Minibinder edits against a bacterial nuclear transport factor 2 family protein

The target was a bacterial nuclear transport factor 2 family protein, possibly a single domain of it: MKIQNLNVNQLSADVYRNYLSYLKAMDEKDIETYGKFLADDVEMWFNNEQFGIGKETILKGLGEYWQSFVSIEHDLTNIYGTDKNYVLEALNHYKRHDGRDATVKAVAFTDLNYNGKVKSVRLYMDMAPIFK

Starting minibinder: VEDEDDDPNEGPVAFFFRVYRAILKDPAEGRELIRRYPRKVRAISPEHREIIREVLAELEAAQ

Computed backbone of the complex, before any changes:
Amino acid sequence: MKIQNLNVNQLSADVYRNYLSYLKAMDEKDIETYGKFLADDVEMWFNNEQFGIGKETILKGLGEYWQSFVSIEHDLTNIYGTDKNYVLEALNHYKRHDGRDATVKAVAFTDLNYNGKVKSVRLYMDMAPIFK
Amino acid sequence: VEDEDDDPNEGPVAFFFRVYRAILKDPAEGRELIRRYPRKVRAISPEHREIIREVLAELEAAQ
């Protein structure tokens, strides 16, 4: 995870710190830690299509996603919105299993529930460079 | 096993990754998922189905 390229951050210090911990768990492929941020009824979408519904299903699917490449590094560019509803603009740096690198622009919408758990993630990115 | 027995909350993107990872481990496992879950396969985007087809062809040609 890189934060030295972060230009705008509209989150409070505490929410920002928690969001960095959430993103670090993703970069580390740490399913157990990542799951602690999720609401039981979380929903996730990639582009025009559903990834999954519910924490157990989503963690299982994310395990498959994270195993589809050697590594991911989130390079944070901008964070807009409120402490409960925010948008990350990032560069996702992937190392592929075939030894090639891919960098893809990504935009992720996050909604937190009243308890501060993630209830919705809507990711927009071109996934083709990860596989081609 | 019946097509309807799989997790109904698994969306088409998560299923795509399940198939893709299975193919990387063993193309035969990927093909078994495709055969077993035809409704989930039809829900995968045309772009992701093409990726599956291409990666199967590459790995099977290397066998």

All structures and binding changes here were computer predictions, and none was measured.

Design 1 made N9→K and I51→T in the starting binder, the initial reference. Loop residue N9 had shared a backbone hydrogen bond with target I53 and touched target T57, while I51 in helix 4 had rested on target F131. Predicted affinity was similar, so the reference stayed. Both new residues kept these contacts, perhaps because the backbone bond needed no particular side chain and threonine still reached the aromatic ring.

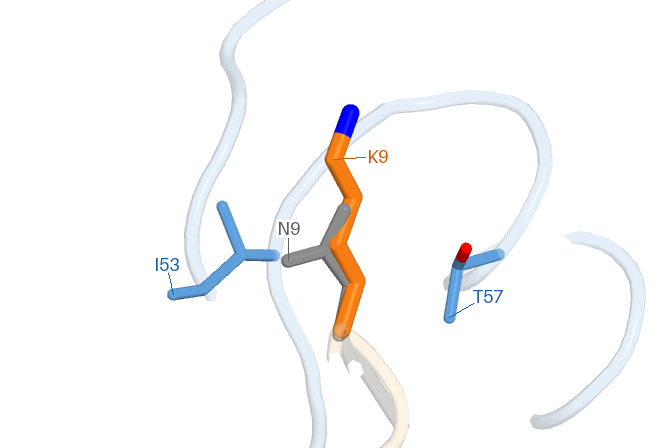
N9→K beside target I53 and T57, with the old side chain gray, the new one orange and target residues blue. Only one of the repeated predictions is pictured each time, with dashes for its possible hydrogen bonds; the discussion ignores those that don't recur across predictions.

Design 2 tried Y20→F and R21→K in helix 1. Y20 had lain against target S68 and F131, and R21 against target E64 and Q67, forming a salt bridge with the glutamate. Modelled binding dropped. F20 kept its contacts, while K21 lost the salt bridge and hydrogen-bonded to target Q67. The missing hydroxyl or lysine's slimmer tip may have mattered, but their effects were not separated.

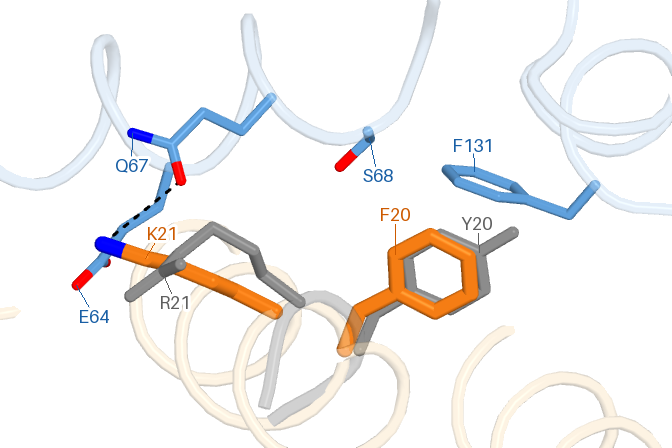
R21→K and Y20→F with target E64, Q67, S68 and F131.

Design 3 combined F17→Q, R18→N and R21→M in helix 1. F17 had nestled among target F46, E64, Y65, S68, M127 and F131, while R18 had grazed target E64 and R21 had paired with it. Predicted binding was greatly reduced, and the binder could not be placed reliably. Putting polar glutamine into a largely aromatic pocket was a plausible cause, though the other edits may have contributed.

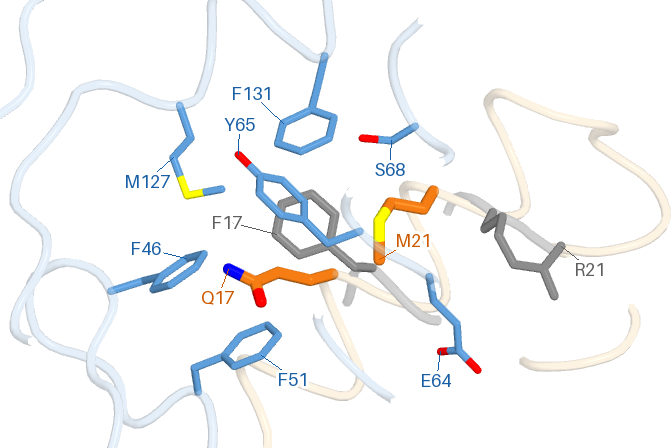
F17→Q and R21→M with target F46, E64, Y65, M127 and F131.

Design 4 carried F16→W, R18→Q and E47→D. In helix 1, F16 had touched target F131 and R18 had brushed target E64, while E47 in helix 4 had sat near the similarly charged target D126. The variant was predicted to perform far worse than the reference. W16 reached target M127 as well as F131, Q18 remained peripheral and D47 had no stable contact. Binder S45 and H48 gained hydrogen bonds to target E49, while binder F17 left target S68. These shifts did not readily explain so large a loss.

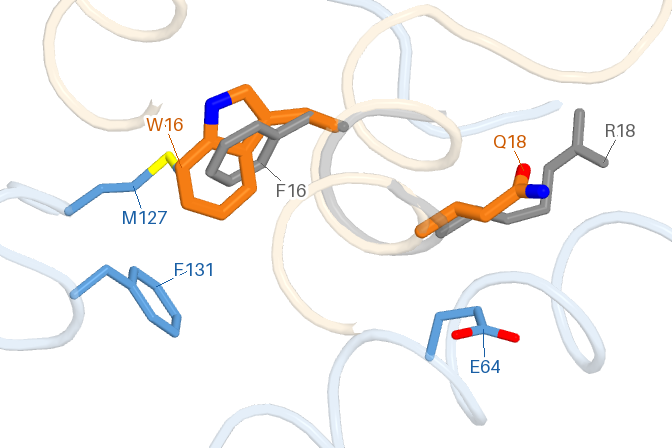
F16→W and R18→Q with target E64, M127 and F131.

Design 5 introduced E2→P, at a loop position with no lasting target contact, and R21→Y, where arginine had met target E64 and Q67. Computed affinity was higher, and this became the reference. P2 stayed off the interface, Y21 lay against the same two target residues without a salt bridge, and binder R18 settled onto target E64. A broad ring may have suited the carbon stretches of those polar side chains, although a contribution from proline could not be excluded.

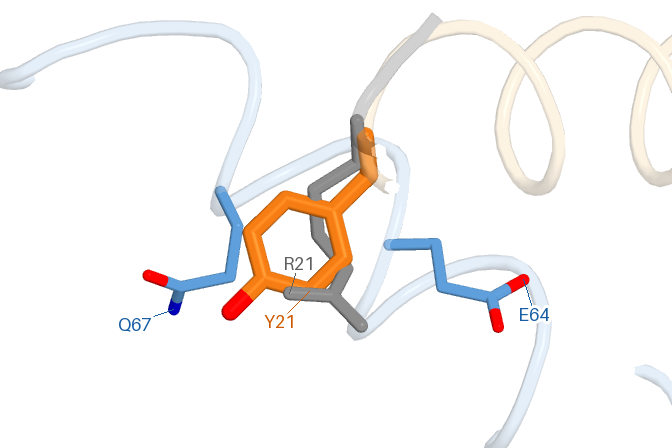
R21→Y with target E64 and Q67.

Design 6 tried I44→M in a loop, with H48→N and V55→F in helix 4. None of the old residues had consistently touched the target in the reference. Modelled binding rose, and all three edits were carried into the new reference. Only N48 reached the target, skimming E49 and M127. In helix 1, F16 moved from target F131 to M127, F17 exchanged target S68 for F51, and L24 met target H97. The benefit may therefore have been indirect, through the seating of that helix.

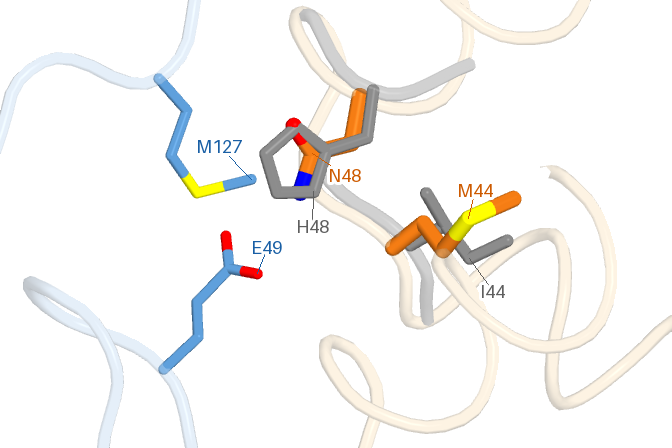
H48→N and I44→M with target E49 and M127.

Design 7 made A14→N, F17→L and L24→K in helix 1. A14 had rested on target F51 and hydrogen-bonded to its backbone, F17 had filled the aromatic pocket, and L24 had touched target H97. Predicted binding was sharply reduced. N14 lost the backbone bond, L17 retained only target Y65 and F131, and K24 scarcely reached the target. An underfilled pocket and a crowded position 14 were both plausible causes.

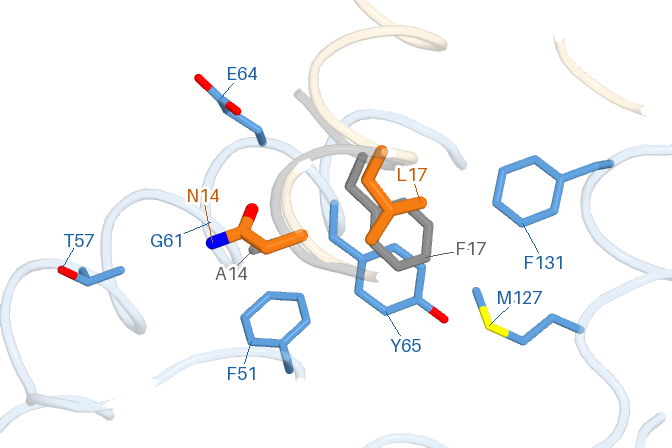
F17→L and A14→N with target F51, E64, Y65, M127 and F131.

Design 8 combined E10→M, A14→E and F16→E. Loop residue E10 had been near the negative charge of target E64, A14 against target F51, and F16 against target M127. The variant fared far worse than the reference in prediction, with no dependable bound arrangement. Placing carboxylates against nonpolar surface probably cost more than any relief of repulsion at position 10 could repay.

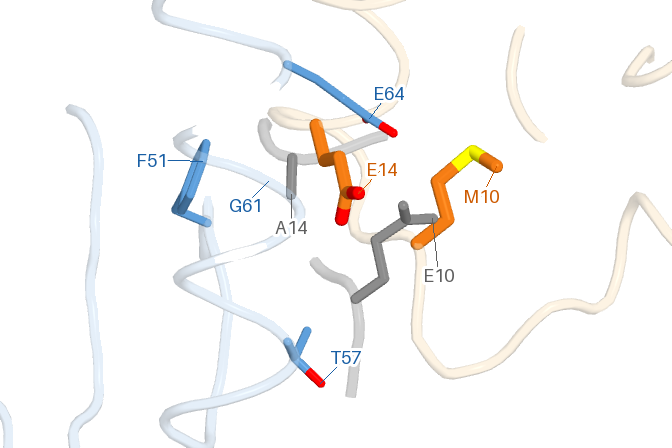
A14→E and E10→M with target F51, T57, G61 and E64.

Design 9 shortened two acidic side chains with E10→D and E54→D. E10 had neighboured target E64, and E54 in helix 4 had just reached target K132. Predicted affinity was much lower. D10 lightly touched target F51 and T57, and D54 had no stable partner. Such marginal contacts left the size of the loss unexplained.

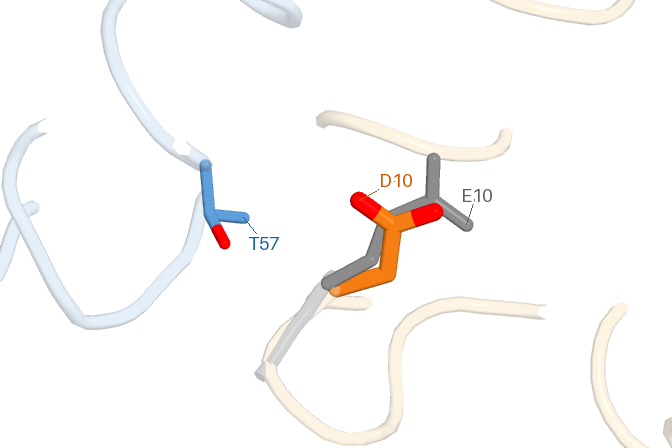
E10→D beside target T57.

Design 10 tried L24→I and E54→K, replacing residues that had leaned on target H97 and grazed target K132, respectively. Modelled binding fell. I24 lay against target S68 instead, K54 made no lasting contact, and binder A14 lost its backbone bond to target F51. Isoleucine's branch near the backbone may have shifted helix 1, or lysine may have been disfavored near target K132.

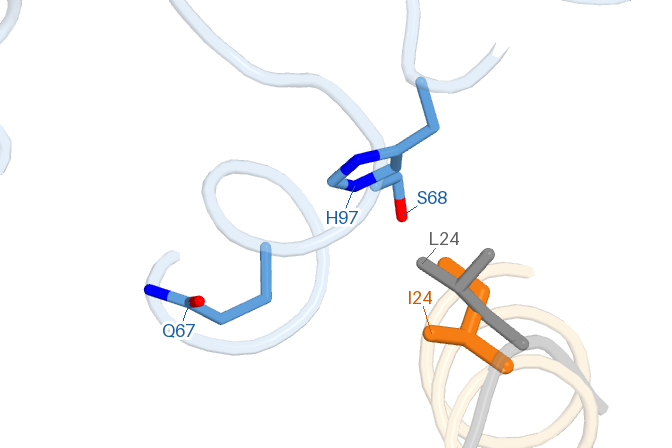
L24→I with target Q67, S68 and H97.

Design 11 made V13→I, Y21→L and M44→L. V13 in helix 1 had contacted target F46, E49, Q50 and F51, with a backbone bond to Q50. Y21 had covered target E64 and Q67, and binder M44 had been off the interface. Predicted binding was essentially unchanged, and the reference was kept. I13 and L21 preserved those contacts, L44 brushed target E49, and binder F16 regained target F131. Positions 13 and 21 seemed to tolerate some variation in hydrophobic shape.

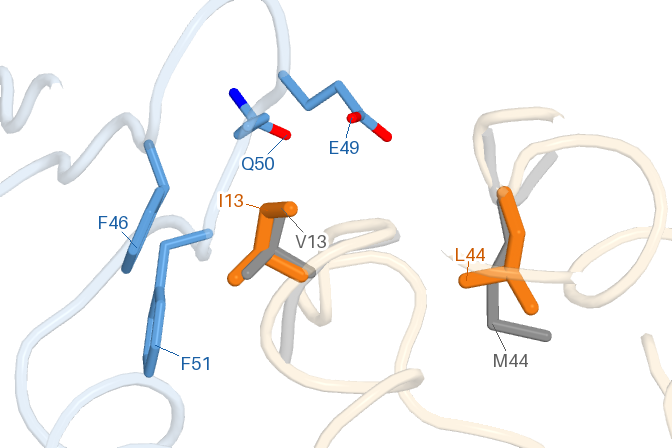
V13→I and M44→L with target F46, E49, Q50 and F51.

Design 12 altered helix 4 with N48→H, E54→D and L59→K. N48 had skimmed target E49 and M127, E54 had grazed target K132, and L59 had lacked a steady partner. The variant was predicted to perform on par with the reference and was not adopted. H48 brushed target M127, while D54 and K59 stayed clear. Binder E50 gained a salt bridge to target K132, possibly offsetting the lost hydrogen bond from binder S45 to target E49. Tolerance of E54→D here pointed tentatively to E10→D as the problem in design 9.

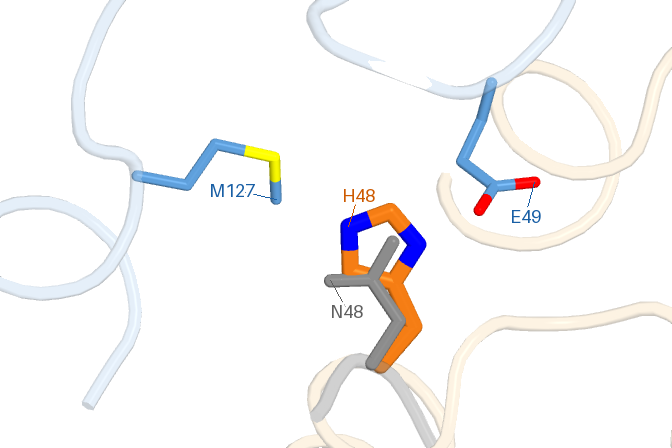
N48→H with target E49 and M127.

Design 13 paired F16→Y with L24→V, at positions that had touched target M127 and H97, respectively. Computed affinity was far lower. Y16 made only glancing contact with target F131, and V24 had no stable contact. The added hydroxyl may have suited the nonpolar patch poorly, and valine may have been too short to reach across.

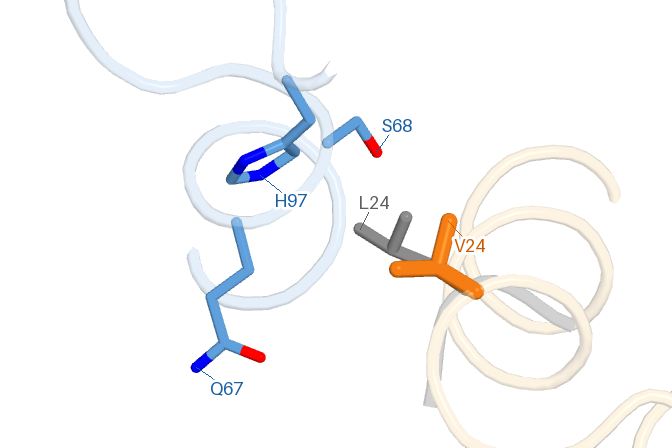
L24→V with target Q67, S68 and H97.

Design 14 tried G11→Q and F16→L. Loop residue G11 had formed a backbone hydrogen bond with target F51, and F16 had rested on target M127. Modelled binding dropped steeply, and no trustworthy placement emerged. The loop may have needed glycine's small size and backbone freedom, or leucine may have been a poor substitute for the ring.

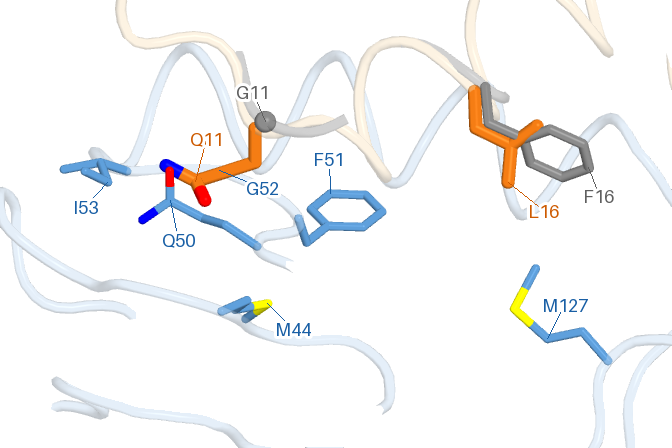
G11→Q and F16→L, overlaid on the reference pose, with target Q50, F51, I53 and M127.

Design 15 combined G11→E, F17→H and Y21→L. G11 had bonded to the backbone of target F51, F17 had occupied the aromatic pocket, and Y21 had lain along target E64 and Q67. Predicted binding was heavily reduced, leaving the binder's position uncertain. Since Y21→L had been tolerated in design 11, the loss of glycine and the more polar ring at position 17 were the likelier causes.

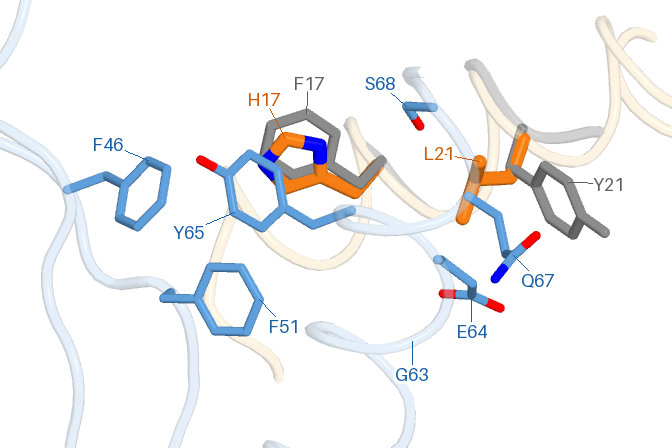
F17→H and Y21→L, overlaid on the reference pose, with target F46, F51, E64, Y65 and Q67.

Design 16 carried P12→D, F17→H and I51→L. P12 in helix 1 had touched target Q50, F17 had sat in the pocket, and I51 had met target F131. The variant was predicted to perform far worse than the reference. D12 made a backbone bond to target Q50 but brought its charge near target E49. H17 hydrogen-bonded to target S68 and kept only Y65 and F131 of the pocket, while L51 touched target F131 and K132. Binder A14 and S45 lost their hydrogen bonds to the target. Repulsion and poorer pocket filling may both have contributed.

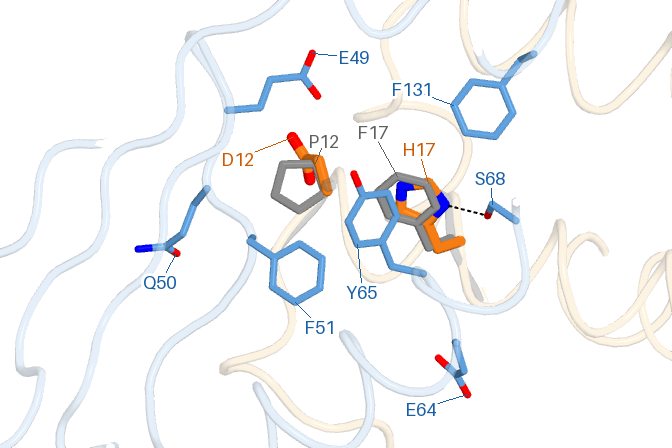
F17→H and P12→D with target E49, Q50, Y65, S68 and F131.

The best overall was design 6, which carried E2→P, R21→Y, I44→M, H48→N and V55→F and was predicted to bind far better than the start.

Its sequence: VPDEDDDPNEGPVAFFFRVYYAILKDPAEGRELIRRYPRKVRAMSPENREIIREFLAELEAAQ

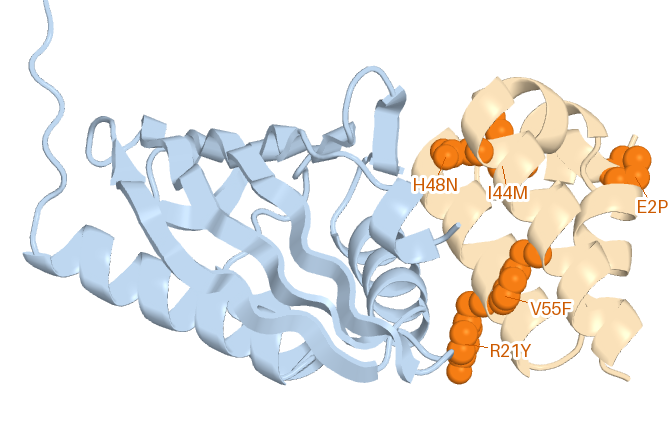
The final complex, with the target pale blue, the binder pale orange and side chains that differ from the start as orange spheres.

The predictions favored an interface carried by helix 1 and the loop before it. Binder N9, G11, V13 and A14 formed backbone bonds with target Q50, F51 and I53, and the better designs kept glycine at 11, proline at 12, valine or isoleucine at 13 and alanine at 14. Phenylalanine was favored at 17, among target F46, F51, Y65, M127 and F131, and at 16, beside target M127. Further along the binder, the preferences were tyrosine at 20, tyrosine or leucine at 21 and leucine at 24. Helix 4 made lighter contact and accepted more variation.

The predictions disfavored designs with polar or smaller residues at binder position 17, replacements for G11, F16 or L24, acidic residues at 12 or 14, or aspartate at 10. Every design changed several residues together, so these preferences for individual positions remained inferences.